# A minibinder against a DMP19 domain, mutation by mutation

Our starting design was a helical minibinder of 93 residues, set against a bacterial protein containing the C-terminal domain of the DNA mimic DMP19. Every structure and binding effect you will meet here was computed, and none was measured in an experiment.

The target: MNPGDVVDLVMELESEVNNGGLHQFFYNSSGDSTSDTINALESIGATVFADILRRAASKFPGNMPPRDTMQRRALMQEKLPRADVFRDLDKEFLAYPEDLSGLIAAYKRQFPNVAFRAREEI

The starting design: MRINYDPNSDDPEDVKAFLRDLVEMYRSGELAEILRGATPDQARVLRNFAKVLRNRVGPEVLADPEKAAEYLADMLGPKYLAKIAKILRALLQ

Structure prediction before any mutation:
Amino acid sequence: MNPGDVVDLVMELESEVNNGGLHQFFYNSSGDSTSDTINALESIGATVFADILRRAASKFPGNMPPRDTMQRRALMQEKLPRADVFRDLDKEFLAYPEDLSGLIAAYKRQFPNVAFRAREEI
Amino acid sequence: MRINYDPNSDDPEDVKAFLRDLVEMYRSGELAEILRGATPDQARVLRNFAKVLRNRVGPEVLADPEKAAEYLADMLGPKYLAKIAKILRALLQ
Repeated sequence: MNPGDVVDLVMELESEVNNGGLHQFFYNSSGDSTSDTINALESIGATVFADILRRAASKFPGNMPPRDTMQRRALMQEKLPRADVFRDLDKEFLAYPEDLSGLIAAYKRQFPNVAFRAREEI
Repeated sequence: MRINYDPNSDDPEDVKAFLRDLVEMYRSGELAEILRGATPDQARVLRNFAKVLRNRVGPEVLADPEKAAEYLADMLGPKYLAKIAKILRALLQ
């Protein structure tokens, strides 16, 4: 996975959780890349955040959300119908147990020749 | 000094006072003005905080900064707040 994708996946997770929690992350297309997002967090050294997402993923049958968006949404509506199933994990995430912005910045510095996207939300 | 929050304080009233100030900055439009001077990395942190205020707290609770501060204090950890304080000190100082 290239460094640009690593940063994009981490920033997408952070944006979704701040906006609507882990339930929103899984419900939206961001959830298609749950496994890659866990690996991206590990790559930047965000191991506590990776554990939080891994534990959230374990609430799905088979310990991982389906990659297919429609299959995953149907499964969430059936087995995880309320966002409060992730309430405690959202609280852990929003406690920011690691300096996530600092880890992202440090990772970017390892690749000075990569043009990282500014994930702006207007 | 506008940002006098001590992230090492154990006093929950210091946390709530800072959060009340942050809510007022959001409500007044001052946070949006501060964002114009922010680097992309600083702006991303502040924009994520704005998402919590807009979408997790919501307008009814935000109308009462004391209640919003109590709600946020239960939701957000001290490291989240320390990062915001550091960024705001750099941008306002």

The binder's helix 3 lay along the target's stretch from Met11 to Gly20, with Asn48 and Val52 resting on the target's Asn18. Helices 5 and 6 and their connecting loop covered the target from Lys91 to Ser101. From helix 6, the binder's Tyr80 reached both regions, hydrogen bonding to the target's Asn18 while lying against Leu94 and Tyr96.

## Around the target's Asn18

We began with Y80V, which was predicted to destabilize the complex severely. No reliable pose emerged. Valine has neither tyrosine's hydroxyl nor its broad ring, so it probably could not span the target's Asn18, Leu94 and Tyr96.

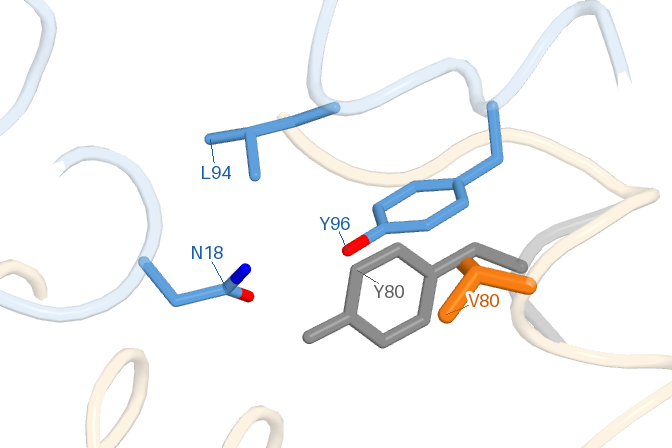
Y80V laid onto the earlier pose near the target's Asn18, Leu94 and Tyr96, with the old side chain gray, the new one orange and target residues blue. Only one of the repeated predictions is pictured each time, with dashes for its possible hydrogen bonds; the discussion ignores those that don't recur across predictions.

Round two paired K51R and R56H in helix 3 and gave a poorer predicted binder. Arg51 touched the target's Asn18 and Ile122, giving up lysine's hydrogen bond to Ser15 and contact with Asn19. His56 hydrogen bonded to the backbone of the target's Val17 and Asn18, but lacked arginine's salt bridge to Asp90. The binder's Tyr80 also lost its hydrogen bond. We could not separate the two mutations' effects.

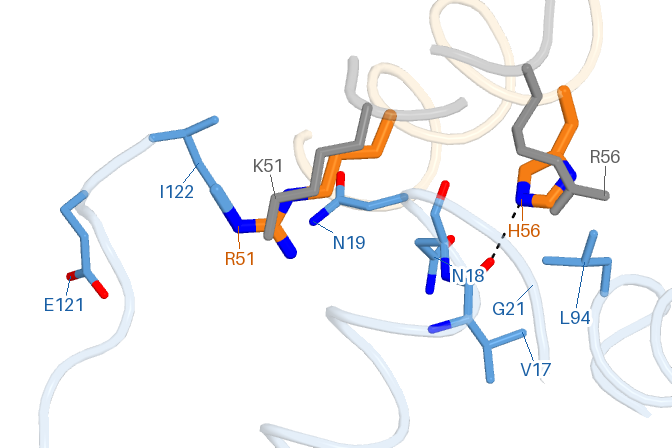
R56H and K51R, with target residues including Val17, Asn18, Asn19, Leu94 and Ile122.

Next, N48F in helix 3 made a far poorer predicted binder, with no trustworthy pose. Asparagine had nestled against the target's Glu14 and Asn18, a polar spot that may not accommodate a bulky, nonpolar ring.

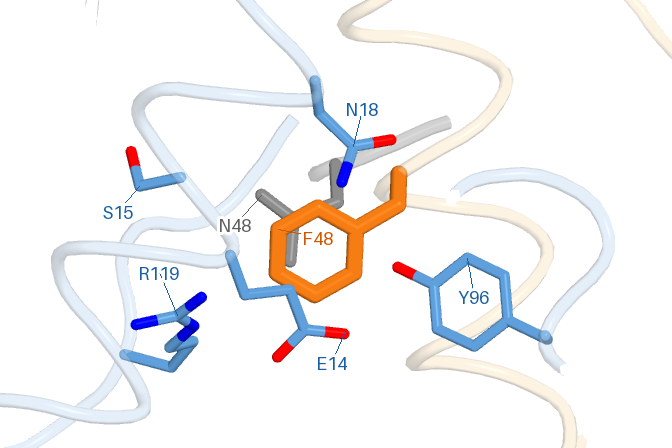
N48F, with target residues including Glu14, Ser15 and Asn18.

V57I, also in helix 3, was predicted to stabilize the complex and gave us a new working design. Neither side chain touched the target consistently, so contacts did not explain the gain. Perhaps the extra carbon improved the binder's own packing.

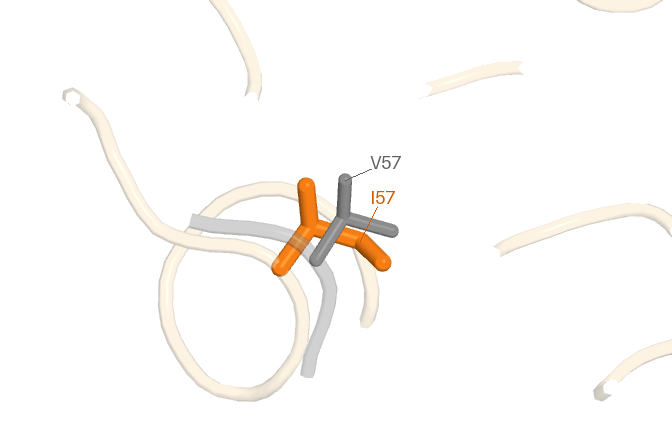
V57I, with no target residue near enough to draw.

Next door, R56Q yielded a better predicted binder and was carried forward too. Glutamine gave up the salt bridge to the target's Asp90, stayed against Asn19 and Gly20, and hydrogen bonded to the backbone of Asn18 as well as Val17. A neutral amide may fit this exposed backbone well. Histidine had made those bonds too, though alongside K51R and without resting on Gly20.

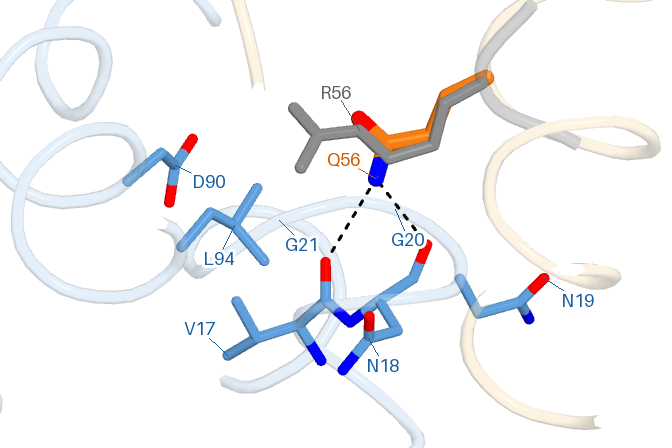
R56Q, with target residues including Val17, Asn18, Asn19, Gly20 and Asp90.

## From the target's Asn18 to Leu94

In round six, Y80I was predicted to destabilize the complex. Isoleucine still met the target's Tyr96 but lost Leu94 and the hydrogen bond to Asn18. The backbone bond from the binder's Gly77 to the target's Leu94 went as well. Hydrophobic bulk apparently did only part of tyrosine's job.

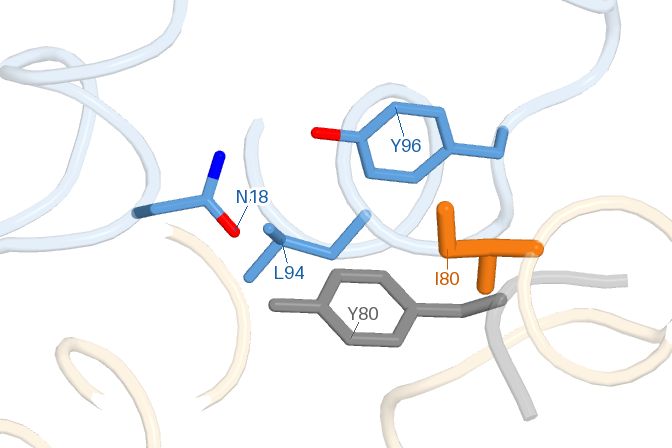
Y80I beside the target's Asn18, Leu94 and Tyr96.

With N48G we had a much poorer predicted binder. Glycine only grazed the target's Asn18, and the binder's Tyr80 lost hold of Asn18 and Leu94, although Lys51 gained a salt bridge to the target's Glu121. Taken with phenylalanine, this suggested that position 48 needed a side chain of modest size. Glycine also tends to loosen helices.

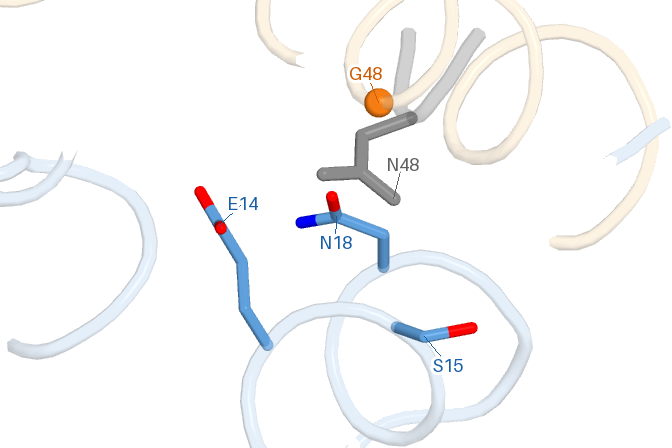
N48G near the target's Glu14, Ser15 and Asn18.

Round eight combined N55V in helix 3 with D74S in helix 5, and the pair was predicted to destabilize the complex greatly. Val55 still leaned on the target's Asn19 but could not make asparagine's hydrogen bond. Short, neutral Ser74 lost the salt bridge to the target's Lys91. Either loss could have mattered.

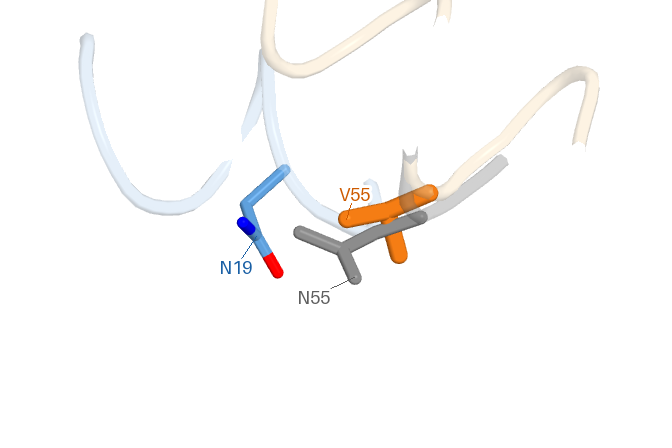
N55V beside the target's Asn19.

M75N, in helix 5, produced a poorer predicted binder. Methionine had lain against the target's Leu94, whereas asparagine only brushed Leu94 and Lys91. A short polar group was probably an inferior cover for leucine.

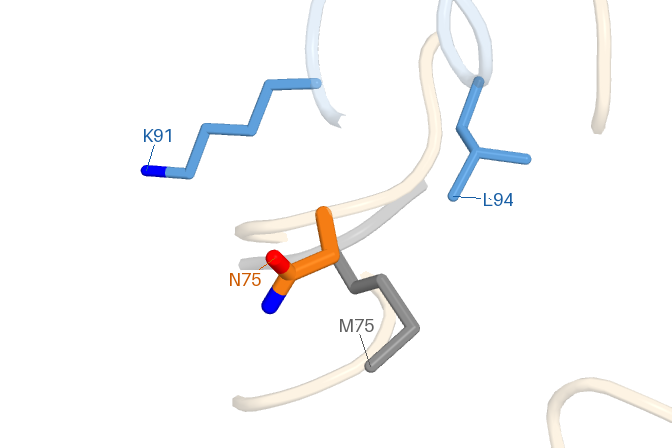
M75N beside the target's Lys91 and Leu94.

Then came Y80K with L91R, both in helix 6, for a far poorer predicted binder. The pose shifted, and Lys80 retained none of tyrosine's contacts. The binder's position 91 had no lasting target contact before or after, although a charge there might have disturbed the fold. The blame could not be divided.

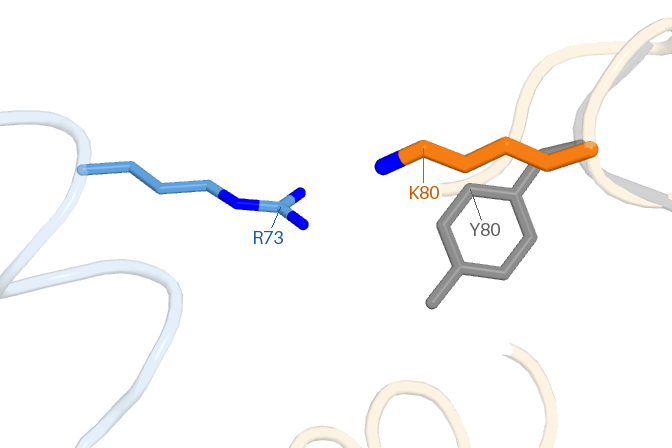
Y80K, with the old binder laid onto the new pose and the target's Arg73 drawn.

## Along helices 3, 5 and 6

F49L in helix 3 and K83P in helix 6 were together predicted to destabilize the complex strongly. Neither residue at position 49 engaged the target steadily. Proline removed lysine's salt bridge to the target's Asp99 and hydrogen bond to Ser101, and may have bent the helix. That made K83P a plausible cause, but it was never tried alone.

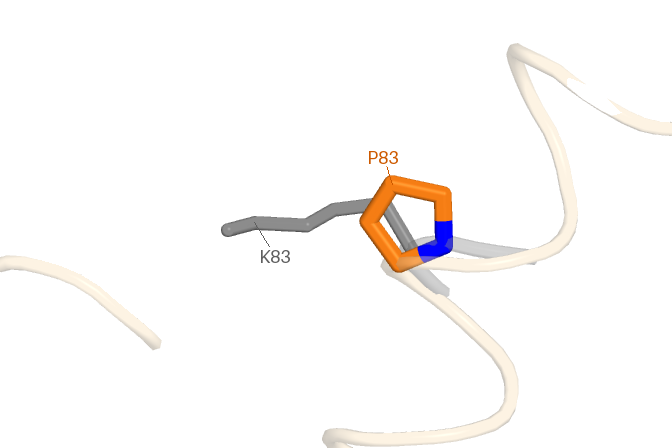
K83P, with the old binder laid onto the new pose and no target residue close enough to draw.

In round twelve, D41S and N55R in helix 3 left us with a much poorer predicted binder. Asp41 had by then only skimmed the target's Ala105 and Lys108, and serine just skimmed Arg119 to Glu121. Arg55 touched the target's Asn19 without asparagine's hydrogen bond, while the binder's Gln56 slipped off Asn19 and Gly20. As in round eight, a second mutation clouded the role of position 55.

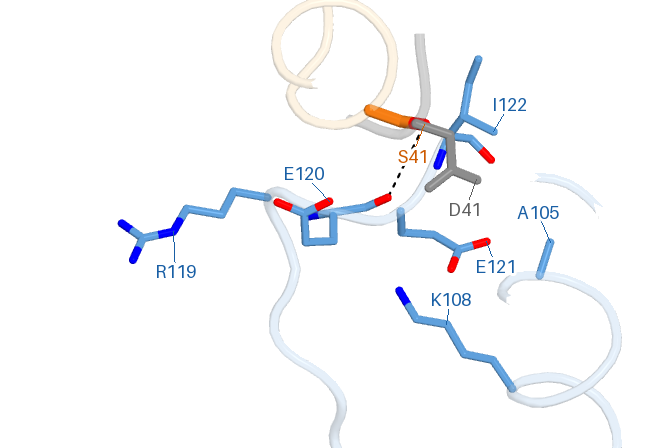
D41S, with target residues including Ala105, Lys108, Arg119, Glu120 and Glu121.

Combining Q56G with Y80V was predicted to destabilize the complex severely, and no dependable pose was found. The pair removed both the amide that bonded to the target's backbone and the ring that covered its Leu94 and Tyr96. Since Y80V alone had been very damaging, we learned little about glycine.

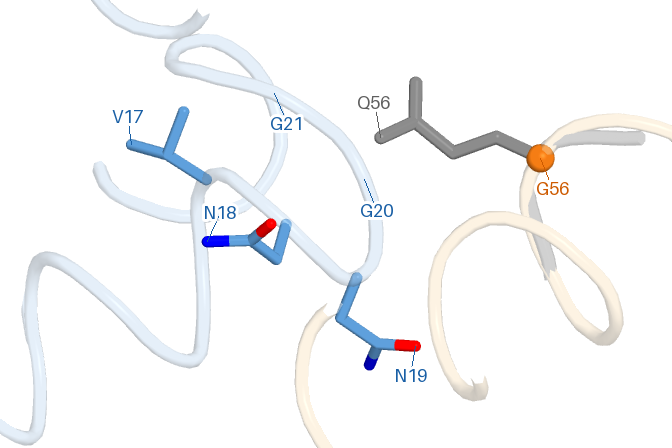
Q56G laid onto the earlier pose, near the target's Val17 to Gly21.

Y80V by itself, now in the working design, again gave a far poorer predicted binder with no credible pose. Ile57 and Gln56 evidently could not make up for tyrosine's lost contacts with the target's Asn18, Leu94 and Tyr96.

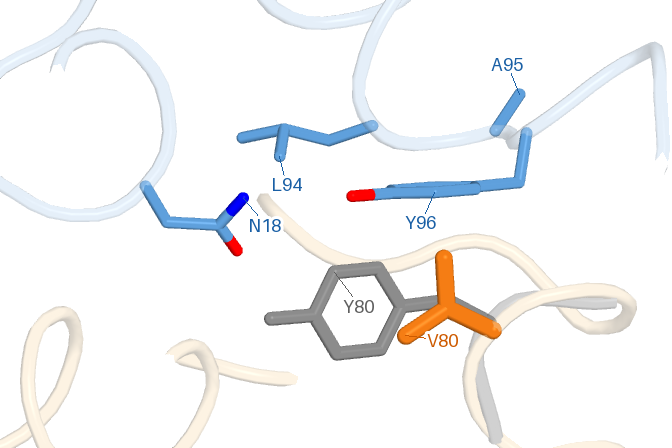
Y80V laid onto the earlier pose, near the target's Asn18, Leu94, Ala95 and Tyr96.

D74E left predicted binding about the same, and we kept aspartate. The longer glutamate made only glancing contact with the target's Lys91. That salt bridge therefore seemed dispensable, at least while the negative charge remained.

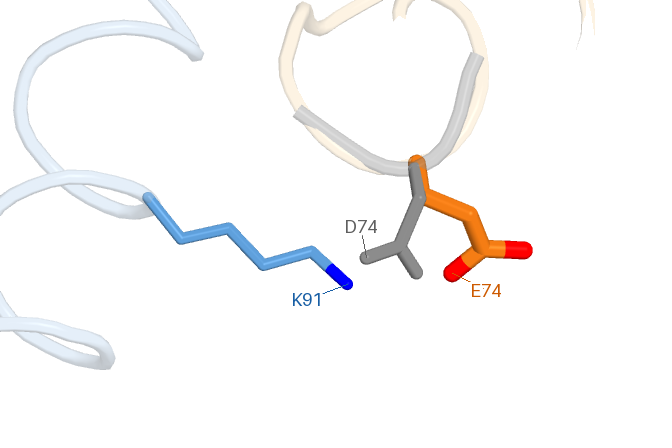
D74E beside the target's Lys91.

Round sixteen joined V45I in helix 3 to L76V in the loop after helix 5. The pair was predicted to stabilize the complex and entered the working design. The longer Ile45 settled against the target's Ser101, which valine had scarcely reached, while the shorter Val76 drew back from Leu94. The binder's Lys51 also gained contact with the target's Asn18. Better filling near Ser101 may have helped, but neither mutation was isolated.

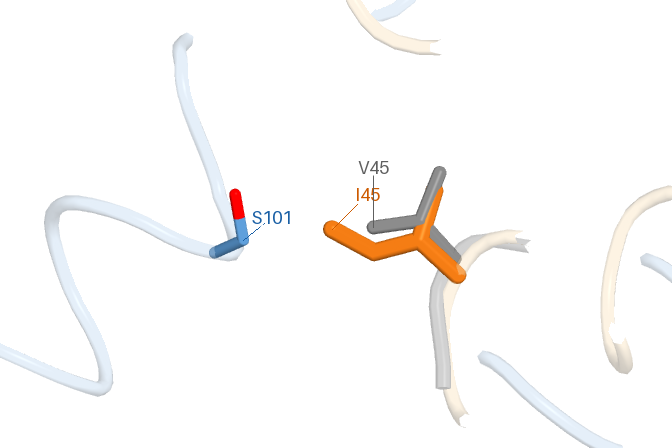
V45I beside the target's Ser101.

## The whole interface

The best design overall carried V45I, R56Q, V57I and L76V. It was a far better predicted binder than the starting design, with a confidently modelled interface.

Its sequence: MRINYDPNSDDPEDVKAFLRDLVEMYRSGELAEILRGATPDQARILRNFAKVLRNQIGPEVLADPEKAAEYLADMVGPKYLAKIAKILRALLQ

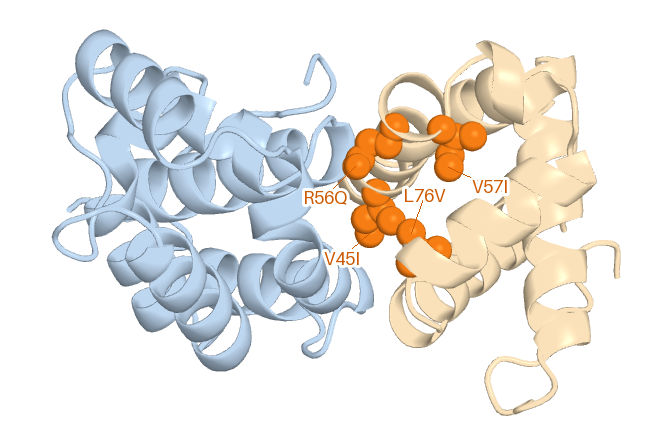
The whole final complex, with the target pale blue, the binder pale orange and side chains that differ from the start as orange spheres.

So what did this target want? Above all, the predictions favored tyrosine at binder position 80, with a hydroxyl for the target's Asn18 and a ring for Leu94 and Tyr96. They favored a compact asparagine at 48 against the target's Asn18, glutamine at 56 for the backbone of Val17 and Asn18, and hydrophobic methionine at 75. Isoleucine was preferred at 57, away from the target, and Ile45 with Val76 as a pair.

Support for the binder's Lys51, Asn55 and Lys83 was less direct, since each was changed only alongside another mutation. Its Arg44 salt bridge to the target's Glu14 went untested, and position 74 accepted either acidic residue. The predictions argued against aliphatic replacements for Tyr80, glycine or a bulky ring at 48, a short polar residue at 75 and, more tentatively, proline in helix 6.